Designing an antibody Fv against a bacterial FeS cluster biogenesis protein

The target is an FeS cluster biogenesis domain-containing protein from Bacteria, and the sequence may be one domain of it.

Target sequence: MIQVTPAATREVFRLKSKQKSANALFRVRVQPGGCCGLYYQMTFDQALQPDDVVYKCGEIQVVIDTQSLSQLEGLTLDYSEDLMGGGFRFNNPNAAQTCGCSHSFVARV

Starting design, heavy chain (HC) and light chain (LC), each numbered sequentially: VH: QVQLVQSGAEVKKPGSSVKVSCKASGGDFYYIVISWVRQAPGQGLEWMGRIVLLFDTTNYAQKFQGRVTITADKSTSTAYMELSSLRSEDTAVYYCARWRIRVYDSGDKRREAVWGQGTAVTVSS VL: DIQMTQSPSSLSASVGDRVTITCRASQSIGTYLSWYQQKPGKAPKLLIYAAKNLQSGVPSRFSGSGSGTDFTLTITSLQPEDFATYYCQQQGSYTETFGQGTKVEIK

The predicted pose of the binder on its target:
């Protein structure tokens, strides 16, 4: 299960409204990189493969590719109005440690 | 089992429109994508567009933008493709195809790629 | 739209041969590529999705590989039922472009 808070939902809709295509899909994936070895990437794209999984999170849908499923299970996506880092917060039970950039993590094995 | 049944063959005059139907049975009509693909005689497959029922969105190939309209009627589990301003070059077999969007905890984990039988459209004066 | 270039356009082979077909995208499509088989008068049949994953019911002699822009379909021991036309299809954008096809014929 993946959850998105009301604050994050509002921010996703705000960002989606700025996309050139009304058909843009909100995708979250995990990639190698960042300060802790794994990195969250949020995109608005149109790619949709049969193996992608769609999570219905209240008012929004989140598209997750198969390779990211295990690393994102149980995630809560939040959004902070913090003036300094104003942005999404990843509460991820699969993260053993999160780096100071907040968008990188070390996976539990 | 999931099946797609298309409307019958049509003969059309240049400048007219054709609307091909694609009725789905044996599965849901919400967590899917319906794509339309044509094949002119002796030619390869040409993707025309799709309707993504879950997101209620359509996308069209640039070549067909402005001439093609893809719609769906959820009450009859039927998708439609309408091609306007027909030309002789539009003579082809038109296929619908569906594939399942995988939704978390939906209870249906089957992967599918199902094609209709095709609809021959001949455009001649 | 992303252009897909398939090679070769046709080939002749014997039963038991190893056959390799390639497909190249005009820009990166990650692993969002499928392979289809089509026999005369029939609708296409999905063989491989997400570049390398074998569709249910497809024999293990079929395999796919590649990512980014370059992709390969391999048939390791060609059977009589494998003489057909093969297409790649990308799904890495708003559109789902096909390659032009590769006809595999009996030698």
């Amino acid at each position: 299960m993946i959850q998105v808070t009301p604050a994050a939902t509002r921010e996703v809709f705000r960002l989606k409204s700025k996309q050139k295509s009304a058909n843009a899909l909100f995708r979250v994936r995990v990639q190698p990189g960042g300060c802790c070895g794994l990195y969250y990437q949020m995109t608005f794209d149109q790619a949709l493969q049969p193996d992608d999984v769609v999570y219905k999170c209240g008012e929004i849908q989140v598209v997750i590719d198969t390779q990211s499923l295990s690393q994102l299970e149980g995630l809560t996506l939040d959004y902070s109005e913090d003036l300094m880092g104003g942005g999404f917060r990843f509460n991820n039970p699969n993260a053993a440690q999160t780096c100071g950039c907040s968008h990188s993590f070390v996976a539990r094995v | 089992q999931v099946q797609l049944v298309q409307s019958g063959a049509e003969v059309k005059k240049p400048g007219s429109s054709v609307k091909v139907s694609c009725k789905a049975s044996g599965g849901d009509f919400y967590y899917i994508v319906i794509s339309w693909v044509r094949q002119a005689p002796g030619q390869g497959l040409e993707w025309m567009g799709r309707i993504v029922l879950l997101f209620d969105t359509t996308n069209y190939a640039q070549k067909f933008q402005g001439r093609v309209t893809i719609t769906a009627d959820k009450s009859t589990s039927t998708a439609y493709m309408e091609l306007s301003s027909l030309r002789s070059e539009d003579t082809a077999v038109y296929y619908c195809a569906r594939w399942r969007i995988r939704v978390y905890d939906s209870g249906d984990k089957r992967r599918e790629a199902v094609w209709g039988q095709g609809t021959a459209v001949t455009v001649s004066s | 739209d992303i252009q897909m270039t398939q090679s070769p356009s046709s080939l002749s082979a014997s039963v038991g041969d190893r056959v390799t077909i390639t497909c190249r995208a005009s820009q990166s499509i990650g692993t969002y590529l499928s392979w289809y088989q089509q026999k005369p008068g029939k609708a296409p049949k999905l063989l491989i999705y997400a570049a390398k994953n074998l569709q249910s019911g497809v024999p293990s002699r079929f395999s796919g590989s590649g990512s980014g822009t370059d992709f390969t379909l391999t048939i390791t021991s060609l059977q009589p039922e494998d003489f057909a036309t093969y297409y790649c299809q990308q799904q890495g954008s708003y559109t789902e472009t096909f390659g032009q096809g590769t006809k595999v014929e009996i030698k």

The structures and binding effects here are all computed estimates, not measurements, and only experiments could confirm them.

1. What happens if R becomes M at position 102 of HC, in CDR-H3 of the starting design, our first parent? Predicted affinity is about the same, so the parent stays. R102 forms a salt bridge with the target's D51, lies against its V53 and shares a backbone-to-backbone H-bond with its V54. M102 gives up the salt bridge but keeps the other two. Perhaps the lost charge matters little because HC R111 also forms a salt bridge with D51.

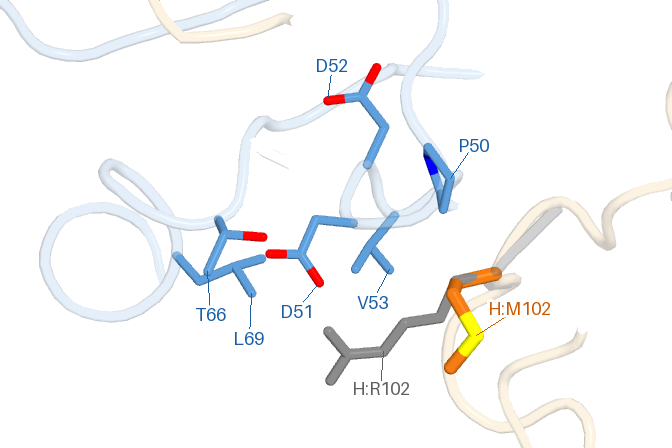
HC R102M, with the old side chain in gray, the new one in orange and target residues, including D51 and V53, in blue. Dashes in these pictures mark polar contacts in a single prediction; the text counts only contacts that most of the models share.

2. Now take two substitutions together: Y to L at position 104 of HC, in CDR-H3, and Y to V at position 32 of LC, in CDR-L1. Can the interface spare both aromatic rings? The design is a far poorer predicted binder, and the parent is kept. HC Y104 makes an H-bond to the backbone of the target's M1 and rests on M1 and Y55. LC Y32 makes an H-bond to R27 and covers A47 and Q49. Neither L nor V can form side-chain H-bonds, which may be part of the problem. The model cannot place the new side chains reliably, so the two effects cannot be separated.

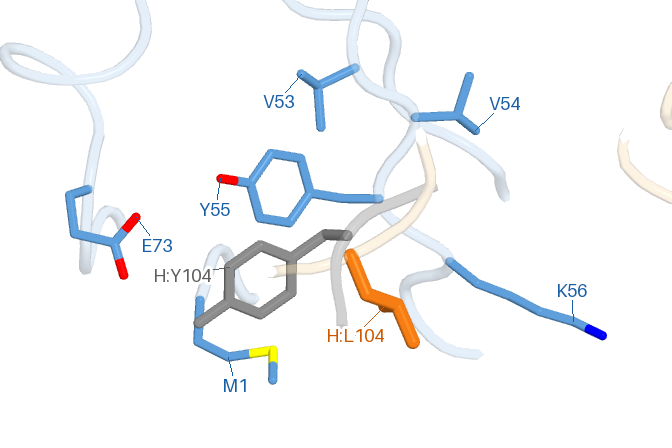
HC Y104L, drawn with the target's M1, Y55 and K56.

3. How much do two small side chains at the rim contribute? T becomes G at position 57 of HC, in CDR-H2, and S becomes G at position 93 of LC, in CDR-L3. Computed binding is essentially unchanged, and the parent remains. T57 sits against the target's N23, while G57 only grazes it. LC position 93 has slight contact with Q46 and A47 both before and after. Since G has no side chain to offer, the likely inference is that neither original side chain was adding much.

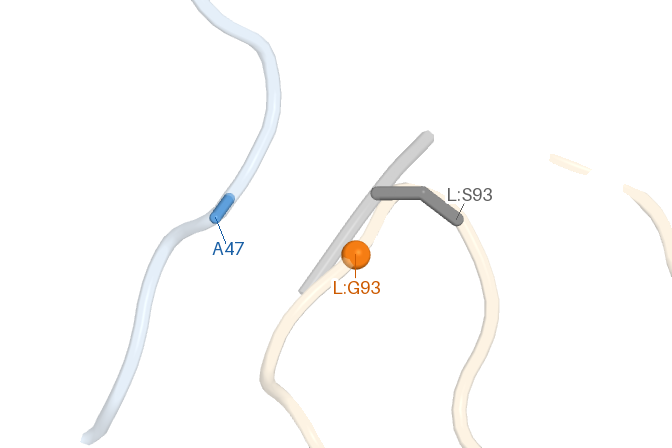
LC S93G, drawn beside the target's A47.

4. Would larger, aromatic side chains fill the interface better? Here I becomes Y at position 101 of HC, in CDR-H3, and L becomes Y at position 33 of LC, in CDR-L1. The pair is predicted to destabilize the complex severely, so the parent stands. I101 nestles against the target's L48 and V54, and LC L33 only brushes Q49. Y is bulkier and more polar than I, which may suit the space between L48 and V54 badly. With no reliable placement for either new residue, that remains a guess, and the LC substitution may share the blame.

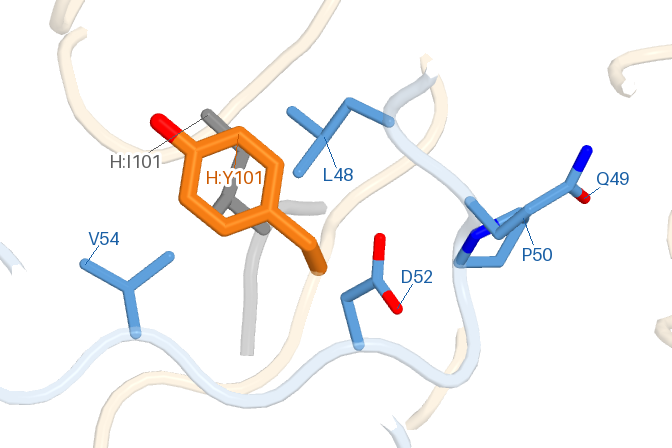
HC I101Y, drawn with the target's L48 and V54.

5. Can a charged residue replace an aromatic one in CDR-H2? The substitutions are F to K at position 55 and T to S at position 58, both in HC. Predicted affinity falls, and the parent is retained. F55 covers the target's L25, V54 and Q61, a largely apolar surface, whereas T58 has only light contact with N23. Placing a positive charge against L25 and V54 is probably costly. The T to S change is mild, but it was not tried alone, and the new contacts are not modelled with confidence.

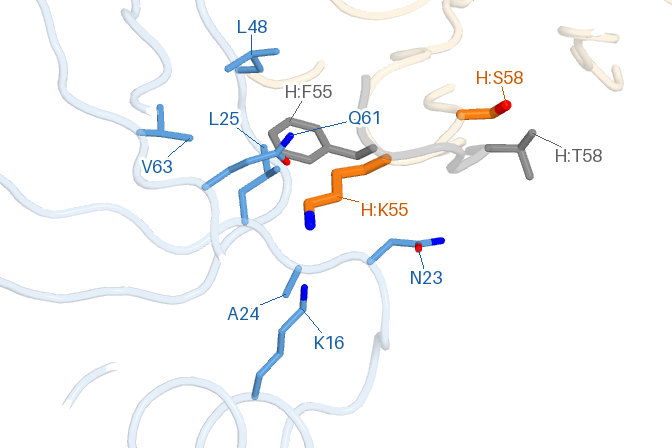
HC F55K and T58S, drawn with the target's N23, L25 and Q61.

6. Return to position 104 of HC: what does Y to D do there, on its own? Predicted affinity is higher, and this design becomes the new parent. Y104's contacts with the target's M1 and Y55 disappear. D104 keeps the backbone-to-backbone H-bond with V54 and adds an H-bond to the backbone of K56. A smaller, more polar side chain than Y may simply suit this edge better. Contacts also shift elsewhere: HC R50 now makes an H-bond to the backbone of L48, HC D105 meets V53 and LC Q91 meets P50, while HC R111 loses its salt bridge with D51 and LC Y32 lets go of R27 and A47.

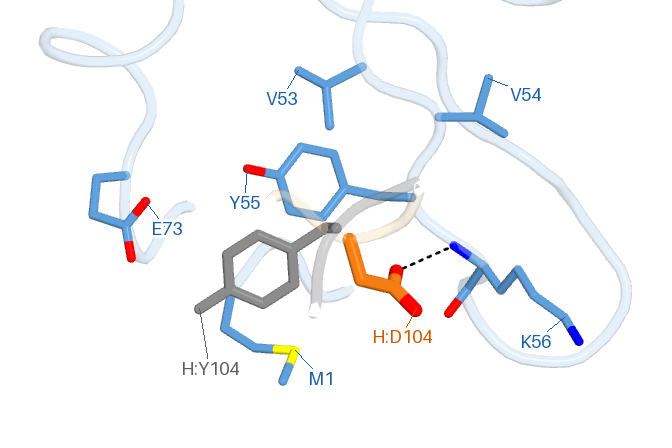
HC Y104D, drawn with the target's M1, V54, Y55 and K56.

7. If R50 of HC, in CDR-H2, makes an H-bond to the backbone of the target's L48, will K at position 50 do as well? Computed binding stays level, and the parent is unchanged. K50 keeps the positive charge but has no lasting contact with the target in the model. The inference is that this single H-bond carries little weight in the prediction.

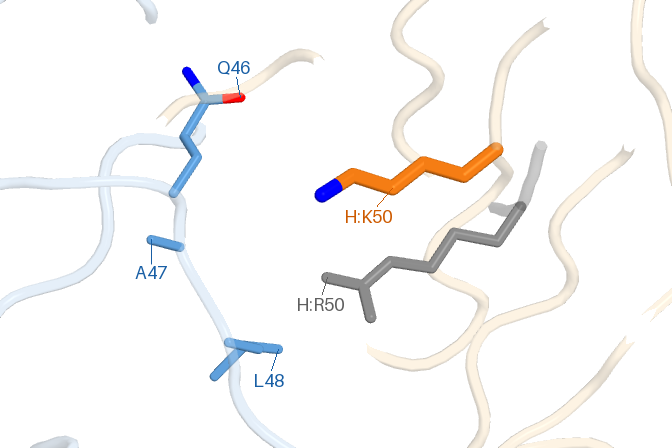
HC R50K, drawn with the target's Q46, A47 and L48.

8. What if three positions change at once: F to Y at 55 and D to R at 105 in HC, and G to L at 92 in LC? The trio makes a much poorer predicted binder, so the parent holds. In the parent, F55 covers the target's L25 and L48, D105 touches V53, and LC G92, in CDR-L3, lies close to Q49. Y adds a polar hydroxyl at an apolar contact, R reverses a charge, and L adds bulk where there was none. Any of these could hurt, and the uncertain model does not say which does.

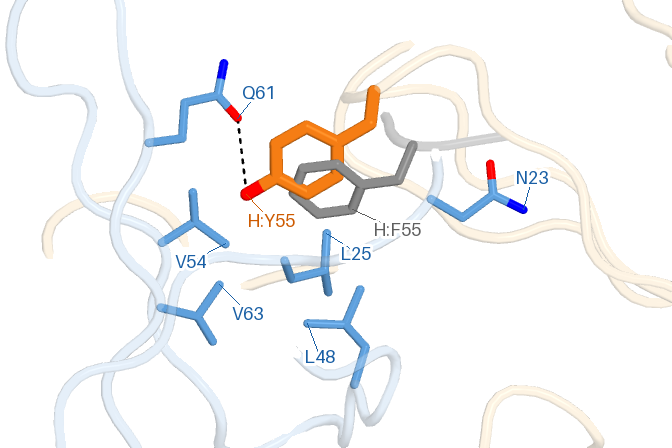
HC F55Y, drawn with the target's L25, L48 and V54.

9. Does the rim of CDR-H2 prefer a greasier residue? T becomes L at position 57 of HC, and G becomes R at position 30 of LC, in CDR-L1. The pair is predicted to stabilize the complex, and it becomes the new parent. L57 still rests on the target's N23, as T57 did, and its larger side chain may cover more surface. LC R30 approaches R27 and R29, which share its positive charge, so it looks an unlikely source of the gain. LC Y94 also loses its contact with A47. The two substitutions were not separated.

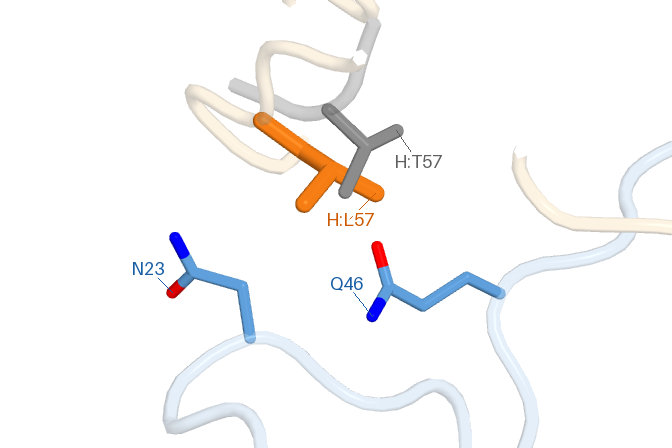
HC T57L, drawn with the target's N23 and Q46.

10. How freely can the middle of CDR-H3 be rebuilt? The substitutions are I to V at position 101 and R to P at position 102, both in HC. Predicted affinity is far lower, and the parent is kept. V101 still touches the target's V54 but no longer L48. P102 keeps V53 and the backbone-to-backbone H-bond with V54, but loses R102's H-bond to the backbone of D51 and its packing there. HC D105 also leaves V53, though HC Y31 gains contact with K56. P lacks the polar, charged group of R, which may contribute, but the listed contacts hardly explain so large a drop.

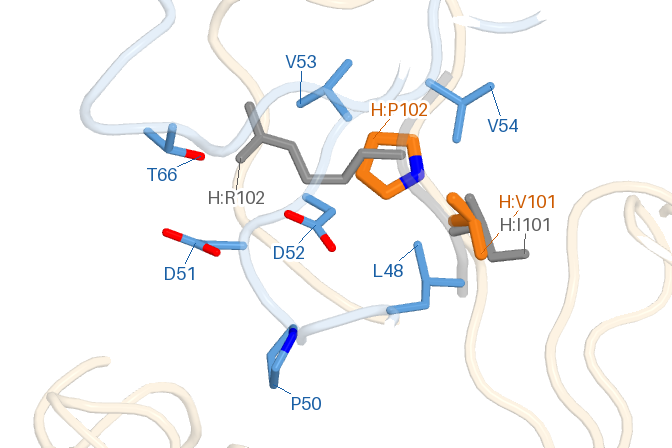
HC I101V and R102P, drawn with the target's L48, D51, V53 and V54.

11. What do three polar changes around the edge do: Y to S at 31 and N to R at 59 in HC, with Y to H at 49 in LC? This design is a poorer predicted binder, and the parent stays. HC Y31, in CDR-H1, makes an H-bond to the target's K56, and the shorter S31 does not reach it. R59 preserves N59's H-bond to Q46. LC H49, in the framework, has less contact with D51 than Y49 had. HC R102 also loses D51, while HC D105 trades V53 for Y55 and HC V52 gains L48. Losing the Y31 contact is a plausible cause, not an isolated one.

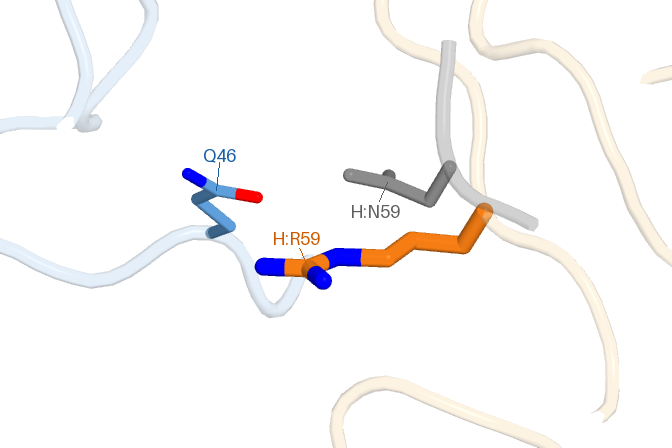
HC N59R, drawn with the target's Q46.

12. Can one apolar side chain grow while another shrinks? In HC, V becomes I at position 33, in CDR-H1, and I becomes V at position 101, in CDR-H3. Computed binding goes down, so the parent remains. I33 gains firm contact with the target's L48, which V33 only grazed. V101 loses L48 and keeps V54. The exchange looks nearly even on paper, so the contacts do not really explain the drop.

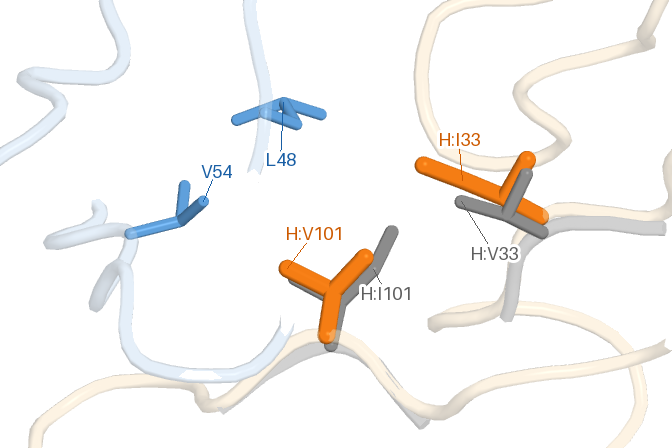
HC V33I and I101V, drawn with the target's L48 and V54.

13. What follows from Y to W at position 31 and V to P at position 103 in HC, together with R to M at position 30 in LC? The trio is predicted to destabilize the complex strongly, and the parent is retained. Y31 makes an H-bond to the target's K56, V103 lies against K56, and LC R30 sits near the like-charged R27 and R29. M30 would relieve that repulsion, so the harm more likely comes from HC, where W is bulkier than Y and P is rigid. The model gives no dependable view of the new contacts.

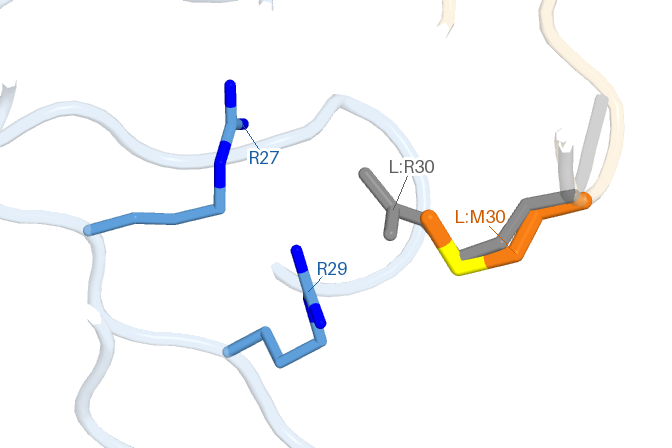
LC R30M, laid onto the earlier design's pose, with the target's R27 and R29.

14. Here is another trio: I to V at 101 and D to H at 104 in HC, and S to G at 93 in LC. What does it do? Predicted affinity rises, and this design is the new parent. V101 now touches both L48 and V54 of the target. H104 gives up the H-bond to the backbone of K56, keeps the one shared with the V54 backbone, and rests on Y55, where its aromatic ring may suit the neighboring ring. LC G93 remains in light contact with the target's loop. HC V52 gains L48, HC F55 gains V63 and LC Y94 regains A47, while HC D105 loses V53. Credit belongs to the set.

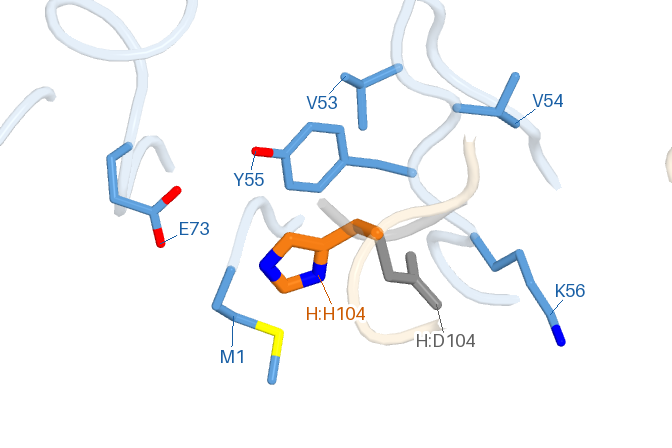
HC D104H, drawn with the target's V54, Y55 and K56.

15. Can two contact residues be made smaller? L becomes V at position 54 of HC, in CDR-H2, and Y becomes D at position 94 of LC, in CDR-L3. The design is a better predicted binder and replaces the parent. HC L54 lies against the target's V54, while its smaller replacement only skims Q61. LC D94 stays against A47, as Y94 did. Elsewhere, HC Y31 moves its H-bond from K56 to Q61, and HC H104 gains one to Y55. These new polar contacts may account for the gain, though which substitution brings them about is unclear.

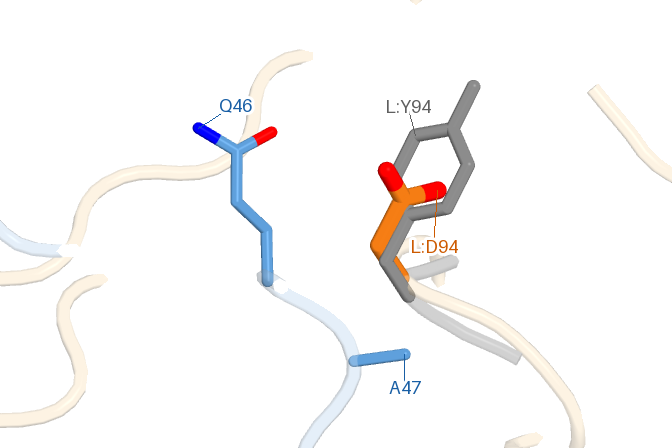
LC Y94D, drawn with the target's Q46 and A47.

16. What if L57 goes back to T in HC, while V becomes M at position 33? Computed binding drops sharply, and the parent stays. L57 covers the target's N23 and Q46, but the smaller T57 reaches only N23. M33 has no lasting contact, where V33 had slight contact with L48. Three H-bonds also vanish: HC Y31 to Q61, LC Y32 to D51, and the LC G92 backbone to Q49. Less apolar cover at position 57 may contribute, but M33 could be equally responsible.

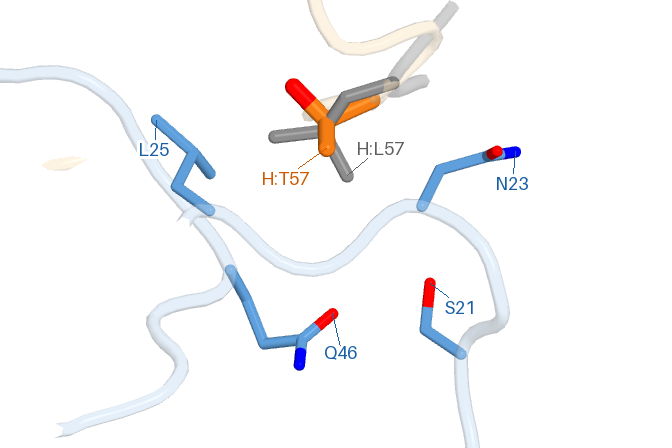
HC L57T, drawn with the target's N23, L25 and Q46.

17. Finally, can HC take R to F at position 50, R to M at 102 and V to Y at 103 together? Predicted affinity is much lower, and the parent is not replaced. F50 loses the H-bond to the backbone of the target's L48. M102 keeps V53 and the backbone-to-backbone H-bond with V54 but loses D51. Y103 gives up K56 for faint contact with V53 and V54. HC L57 gains L25, yet HC Y31 loses its H-bond to Q61. Removing two positive charges near the acidic D51 and D52 may hurt, but the three effects are not separated.

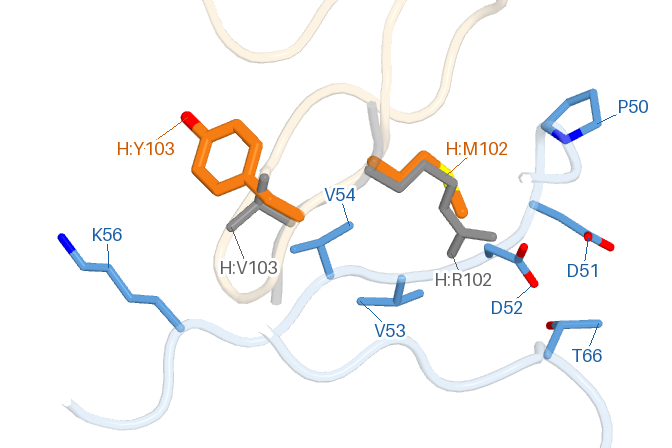
HC R102M and V103Y, drawn with the target's D51, V53, V54 and K56.

The overall best is therefore the design that paired V54 in HC with D94 in LC, and it is predicted to bind far better than the start.

Final design: VH: QVQLVQSGAEVKKPGSSVKVSCKASGGDFYYIVISWVRQAPGQGLEWMGRIVLVFDLTNYAQKFQGRVTITADKSTSTAYMELSSLRSEDTAVYYCARWRVRVHDSGDKRREAVWGQGTAVTVSS VL: DIQMTQSPSSLSASVGDRVTITCRASQSIRTYLSWYQQKPGKAPKLLIYAAKNLQSGVPSRFSGSGSGTDFTLTITSLQPEDFATYYCQQQGGDTETFGQGTKVEIK

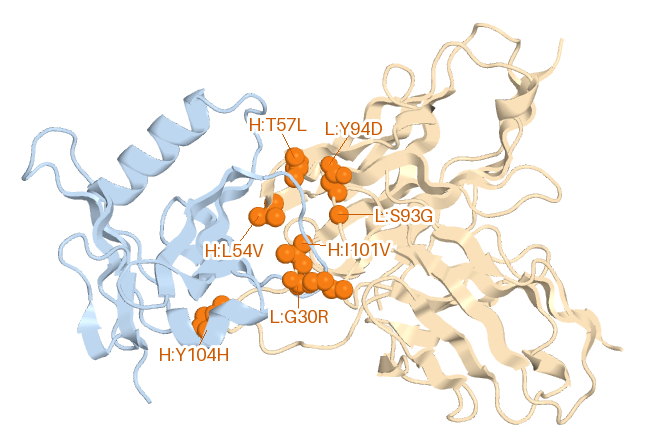
The whole final complex, with the target in pale blue, the binder in pale orange and the side chains that differ from the start as orange spheres.

So what does this target want from a binder? The predictions favor a CDR-H3 that runs along the target's V53 to K56 strand and reaches the loop from L48 to D52. At HC 101, a modest apolar residue, I or V, suits L48 and V54; the bulkier Y appeared only in a failed pair. At HC 104, D beats Y on its own, and H belongs to a still better set, so a polar residue smaller than Y is favored. R102 is worth keeping for D51, although M alone was tolerated in the starting design. V103 is the safer choice beside K56, since both P and Y came in losing sets.

In CDR-H2, F55 suits the apolar ground around L25 and V54, and designs with K or Y there fared worse, though always with other changes. L57 is favored over N23 and Q46, with support from two paired trials. Position 50 is more forgiving, as K matched R. In CDR-H1, Y31 offers an H-bond to K56 or Q61, and both S and W arrived in poorer designs.

In LC, Y32 is best kept for its contacts with the loop from Q49 to D51, while G93 and D94 are both compatible with strong predictions. R30 is tolerated, but its closeness to R27 and R29 gives no clear reason to seek it. Above all, the predictions advise against charge on the apolar patch, extra bulk at HC 101, and several simultaneous changes in CDR-H3, where most such sets lost ground.